Researcher: The target is a bacterial CoA-binding domain-containing protein, and the binder is a nanobody.

Target: MSFENPDDDTLRRLLDDIKTIAVVGLSPQPARPSFRVAQAMQGYGFRIVPVRPAVEQVLGEKAYARLDDIPFKVDLVNVFRAAEHVPAIVEQCLALHLPAIWIQEGIVHVEAAETGRAAGMTVVMDRCLLKEYIRLRTA

Starting design: QVQLQESGGGLVQPGGSLRLSCAASGFKGSNGYMRWYRQAPGEEREFVAFIFGRSGLTNYADSVKGRFTISRDNGKNTLYLQMNSLKPEDTAVYFCVANGDDGEQSWGQGTQVTVSS

How does the nanobody sit?

Modeller: All structures and binding outcomes here are computed predictions, not measurements. Numbering runs sequentially along each chain, and residues are the binder's unless I call them the target's.

In CDR2, Ser55 and Leu57 meet the target helix carrying Arg13 and Asp17. Tyr33, Phe50 and Phe52 gather around Pro99 in a target loop, while Arg35 and Gln105 hydrogen-bond to target His97. In CDR3, Asp101 pairs backbone to backbone with target Lys73. From the framework, Asp62 forms a salt bridge with target Arg117.

Researcher: If the starting design acquires S55W and D101E, which way does binding move?

Modeller: Sharply downward, the prediction says, with no reliable placement of the binder. Ser55 hydrogen-bonds to target Arg13 and Asp17, where tryptophan may be too bulky. Glutamate could in principle keep Asp101's backbone bond, but the two effects aren't separated.

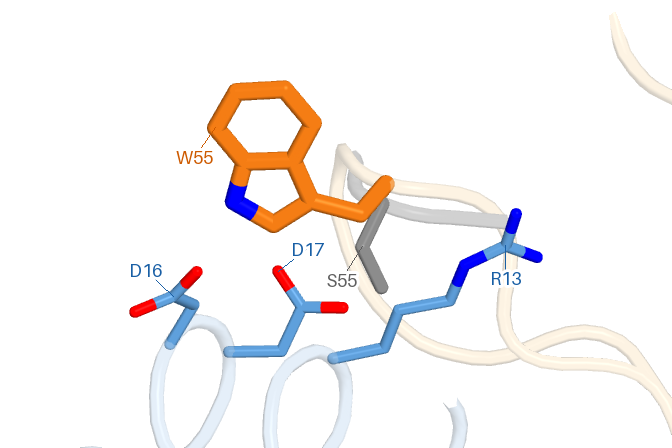
S55W beside target Arg13, Asp16 and Asp17, with the old side chain gray, the new one orange and target residues blue. Here and below, any dashes link polar atoms that lie close in one sampled model; the text follows the consensus of the predictions, so the two can differ.

Researcher: Do F50Y, R54T and D101T loosen the starting design's hold?

Modeller: Yes, the predicted hold is far weaker, and the pose becomes uncertain. Phe50 rests against target Pro99, where an added hydroxyl might be buried without a partner. Arg54 only grazes target Asp17, and branched threonine could distort Asp101's backbone pairing.

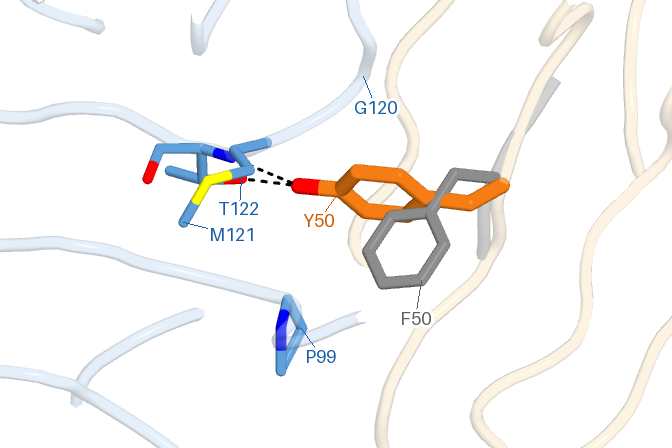
F50Y near target Pro99, Gly120, Met121 and Thr122.

Researcher: Does the variant with N31S and G53S bind more tightly than the start?

Modeller: Yes, it is predicted to, and it becomes the best design so far. Ser31 in CDR1 gives up Asn31's backbone hydrogen bond to target Lys73, and position 53 in CDR2 still only brushes target Asp17. Elsewhere, Tyr37 gains a hydrogen bond to target His97, and Phe52 leaves target Ile18. The local contacts don't explain the gain; the binder may settle differently.

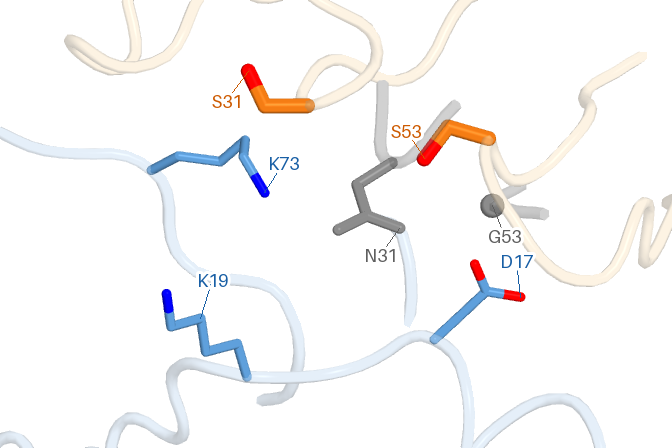
N31S and G53S with target Asp17, Lys19 and Lys73.

Researcher: Building on that design, how would R35Y and D102E change the interaction?

Modeller: They would be expected to weaken it greatly, leaving no dependable pose. Arg35 lies against target His97 and hydrogen-bonds to its backbone, a geometry that rigid tyrosine probably can't reproduce. Asp102 is peripheral, skimming the target loop at Pro71 to Lys73.

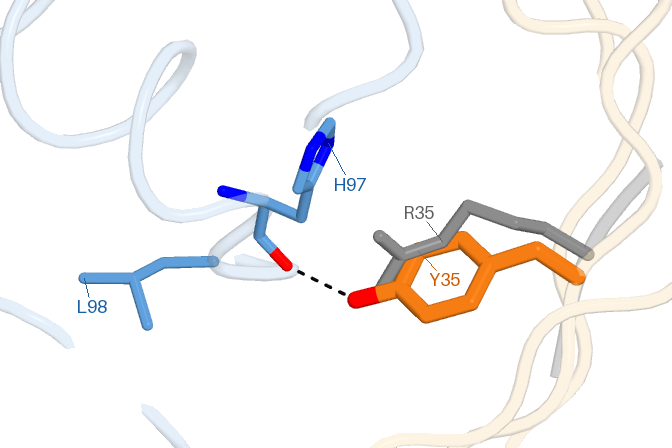
R35Y beside target His97 and Leu98.

Researcher: How do you rate G100E, D101Y and G103M?

Modeller: Very harmful in the prediction, with no clear docking position. Both glycines sit lightly by target Lys73, flanking Asp101's backbone bond. Glycine allows unusual backbone angles, so the replacements may reshape CDR3.

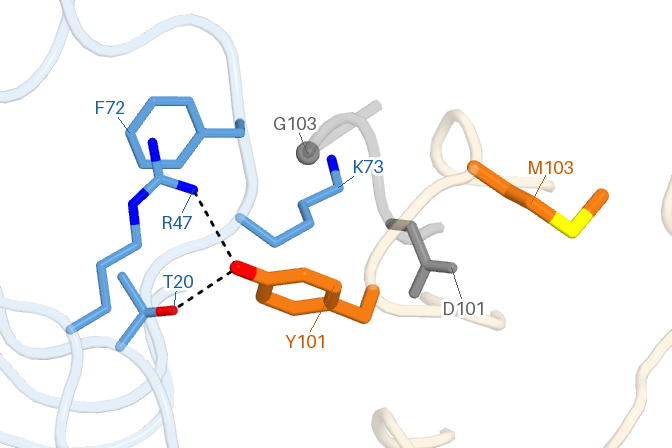
D101Y and G103M with target Thr20, Arg47, Phe72 and Lys73.

Researcher: If we make R54T, G100L and D102S, do we lose affinity?

Modeller: Yes, predicted affinity falls steeply. Thr54 trades arginine's hydrogen bond to the target Asp16 backbone for one to target Asp17. Positions 100 and 102 stay marginal. Asp101 gains a salt bridge with target Lys73, while Gln105 loses its hydrogen bond to target His97. These exchanges don't account for so large a drop.

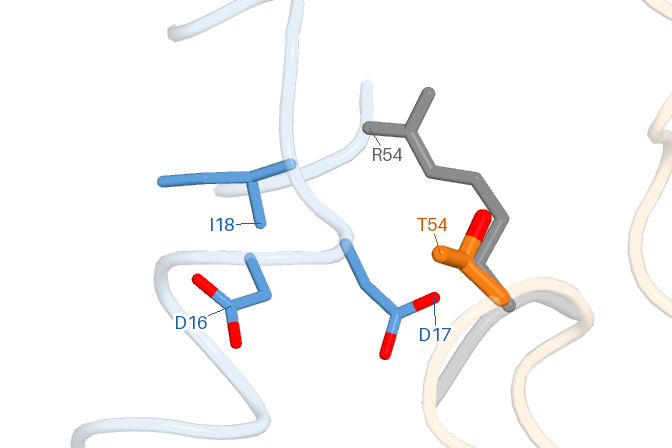
R54T beside target Asp16, Asp17 and Ile18.

Researcher: Suppose the best design so far acquires F52R, R54S and S55A. Where does binding go?

Modeller: Far downward, as modelled, and the binder has no convincing placement. Phe52 lies against target Leu14, Asp17 and Pro99, a partly greasy patch that probably suits a ring better than a charge. The other mutations remove side chains that hydrogen-bond to target Asp16 and Asp17.

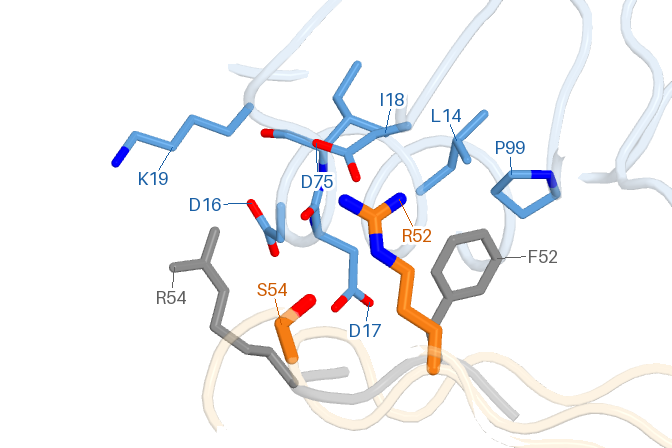
F52R and R54S laid onto the earlier design's pose, near target Leu14, Asp16, Asp17, Asp75 and Pro99.

Researcher: Do Y33F, F52I and D101S reduce the hold?

Modeller: Yes, the computed hold is greatly reduced, and no trustworthy pose emerges. Tyr33 and Phe52 both press against target Pro99. Removing one's hydroxyl and the other's flat ring may spoil that fit, though serine might also disturb Asp101's backbone pairing.

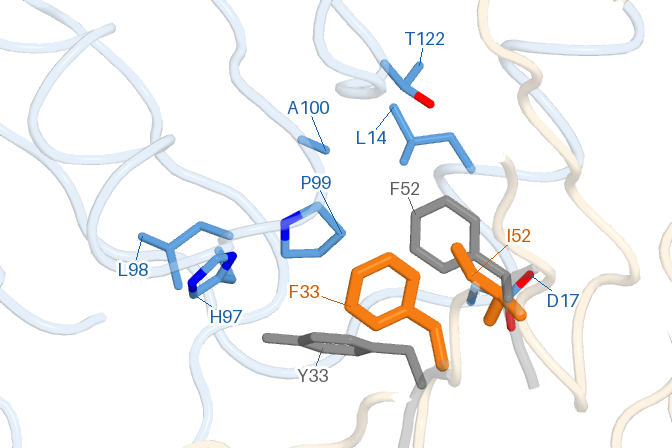
Y33F and F52I laid onto the earlier design's pose, near target Leu14, Asp17, His97 and Pro99.

Researcher: Does a variant with Y33L, R54W and S55N bind more tightly?

Modeller: No, predicted binding is far weaker, with the pose unresolved. Leucine lacks the aromatic face Tyr33 offers target Lys73 and Pro99. Tryptophan and asparagine may crowd the target helix at Asp16 and Asp17, where Arg54 and Ser55 form hydrogen bonds.

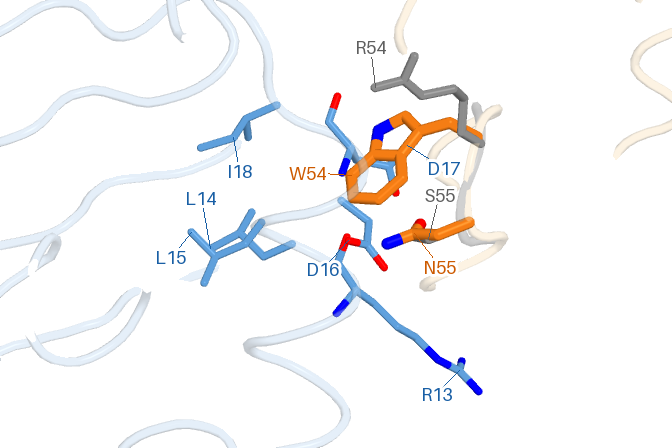
R54W and S55N laid onto the earlier design's pose, beside target Arg13 through Ile18.

Researcher: How would G100L, E104K and Q105N change the interaction?

Modeller: They are predicted to strengthen it, and they join N31S and G53S in the best design so far. Asn105 stays against target His97 without glutamine's hydrogen bond, and framework Trp107 now meets that histidine too, perhaps given room by the shorter side chain. Leu100 hardly reaches target Lys73, Lys104 has no lasting contact, and Arg54 nears the like-charged target Lys19. No single mutation can take the credit, but G100L, earlier part of a losing round, is tolerated here.

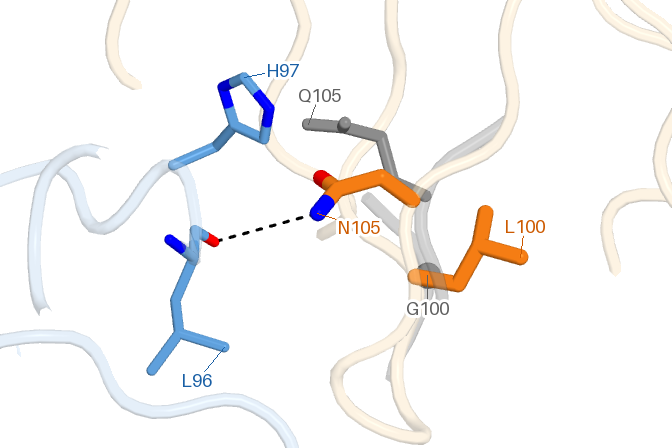
Q105N and G100L with target Leu96 and His97.

Researcher: On that background, how do Y33N, N99F and N105P rate?

Modeller: Very harmful, by the prediction. Tyr33 lies across target Lys73, Asp75 and Pro99 and hydrogen-bonds to the aspartate, whereas asparagine scarcely reaches. Pro105 loses contact with target His97. Phe99 picks up that histidine and Arg54 meets target Lys19, apparently without compensating.

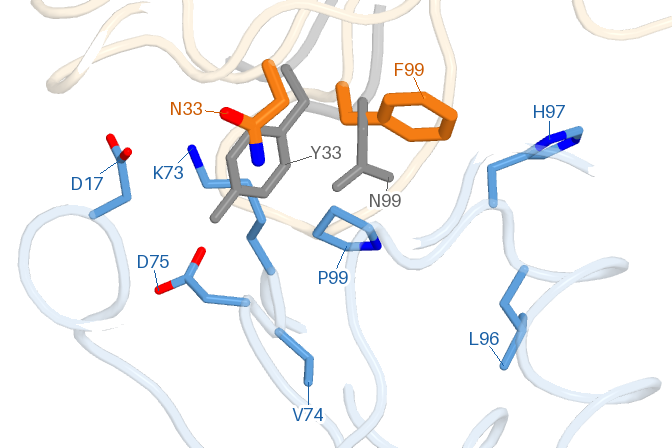
Y33N and N99F near target Lys73, Asp75, His97 and Pro99.

Researcher: Do Y33R and F52L cost us affinity?

Modeller: Yes, expected affinity drops a long way, and the binder can't be placed reliably. Both mutations remove rings from around target Pro99. Arginine could in principle pair with target Asp75, but shape may matter more here than opposite charge.

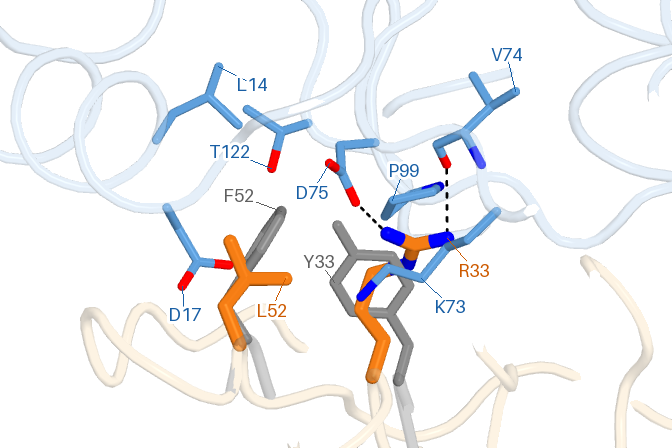
Y33R and F52L near target Leu14, Asp17, Lys73, Asp75 and Pro99.

Researcher: Which way would binding move with S31T, S55G and G103S?

Modeller: Steeply downward in the prediction. Gly55 keeps the backbone bond to target Asp17 but loses serine's side-chain bond and its contact with target Arg13. Thr31 loses a faint contact with target Lys73, and Ser103 stays peripheral. Despite some new contacts, Tyr33 loses its bond to target Asp75, Phe52 leaves target Leu14, and Arg54 loses its backbone bond to target Asp17. A looser CDR2 could be responsible.

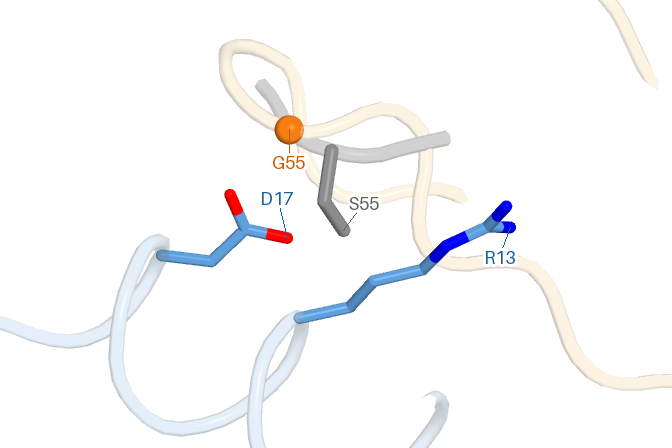
S55G beside target Arg13 and Asp17.

Researcher: Do K28T, S31D and N105I weaken the hold?

Modeller: No, the modelled hold becomes firmer, so these are carried forward. Asp31 turns a glancing contact with target Lys73 into a backbone hydrogen bond and adds a salt bridge with target Lys19. Ile105 offers target His97 a nonpolar surface, while position 28 stays off the interface. Elsewhere, Asn99 bonds to the target His97 backbone, and Arg54 leaves target Asp16 to lean on target Lys19. Charge pairing and packing may both contribute.

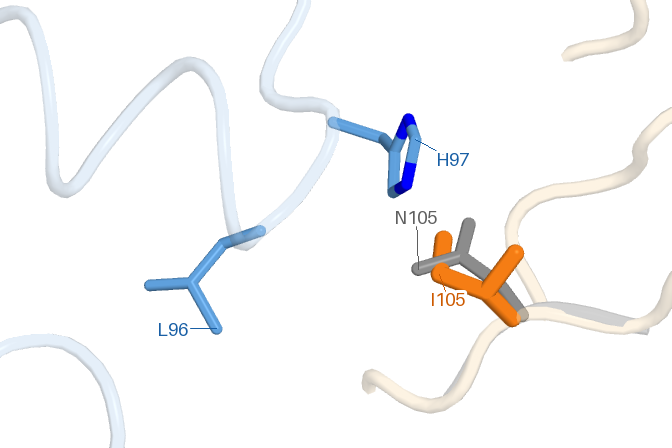
N105I beside target Leu96 and His97.

Researcher: Does adding F52R, L100G and D101Y give tighter binding?

Modeller: No, computed binding is far weaker. Arg52 forms salt bridges with target Asp17 and Asp75 but gives up phenylalanine's contacts with target Leu14 and Pro99. Leu57 also loses target Arg13 and Leu14. Tyr101 loses the backbone pairing with target Lys73, and position 100 remains marginal. The salt bridges may not repay those losses and the cost of burying charge.

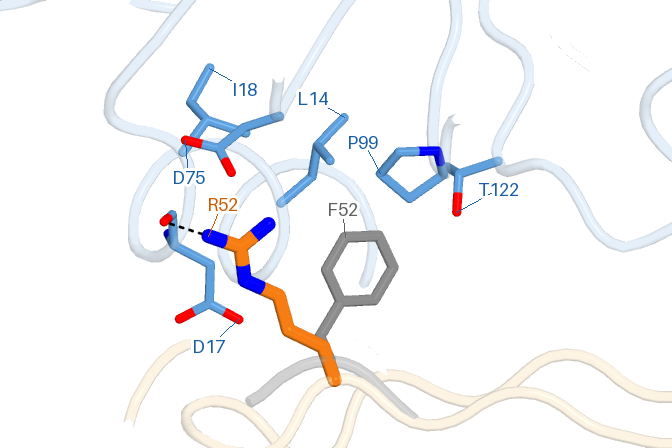
F52R among target Leu14, Asp17, Ile18, Asp75, Pro99 and Thr122.

Researcher: Which design is best overall?

Modeller: The one carrying K28T, N31D, G53S, G100L, E104K and Q105I relative to the start. It is predicted to bind far better than the starting design, with a confidently modelled interface.

Final design: QVQLQESGGGLVQPGGSLRLSCAASGFTGSDGYMRWYRQAPGEEREFVAFIFSRSGLTNYADSVKGRFTISRDNGKNTLYLQMNSLKPEDTAVYFCVANLDDGKISWGQGTQVTVSS

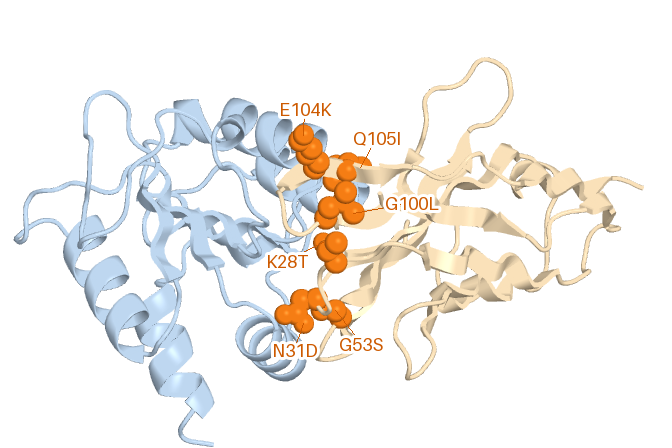
The whole final complex, with the target pale blue, the binder pale orange and side chains that differ from the start as orange spheres.

Researcher: What does this target want from a binder?

Modeller: Mutations always come in groups here, so individual preferences are inferences. The predictions favor aromatic Tyr33, Phe50 and Phe52 around target Pro99, and a small, hydrogen-bonding Ser55 on the target helix, flanked by long Arg54 and nonpolar Leu57. They favor keeping Asp101's backbone pairing with target Lys73, placing an acid at 31 near target Lys19, and surrounding target His97 with hydrogen bonds from Arg35, Tyr37 and Asn99 plus packing from Ile105 and Trp107. They disfavor replacing the rings at 33 and 52, even with complementary charges, and either enlarging Ser55 or removing its hydroxyl. The predicted gains come from adjusting the edges while leaving that core in place.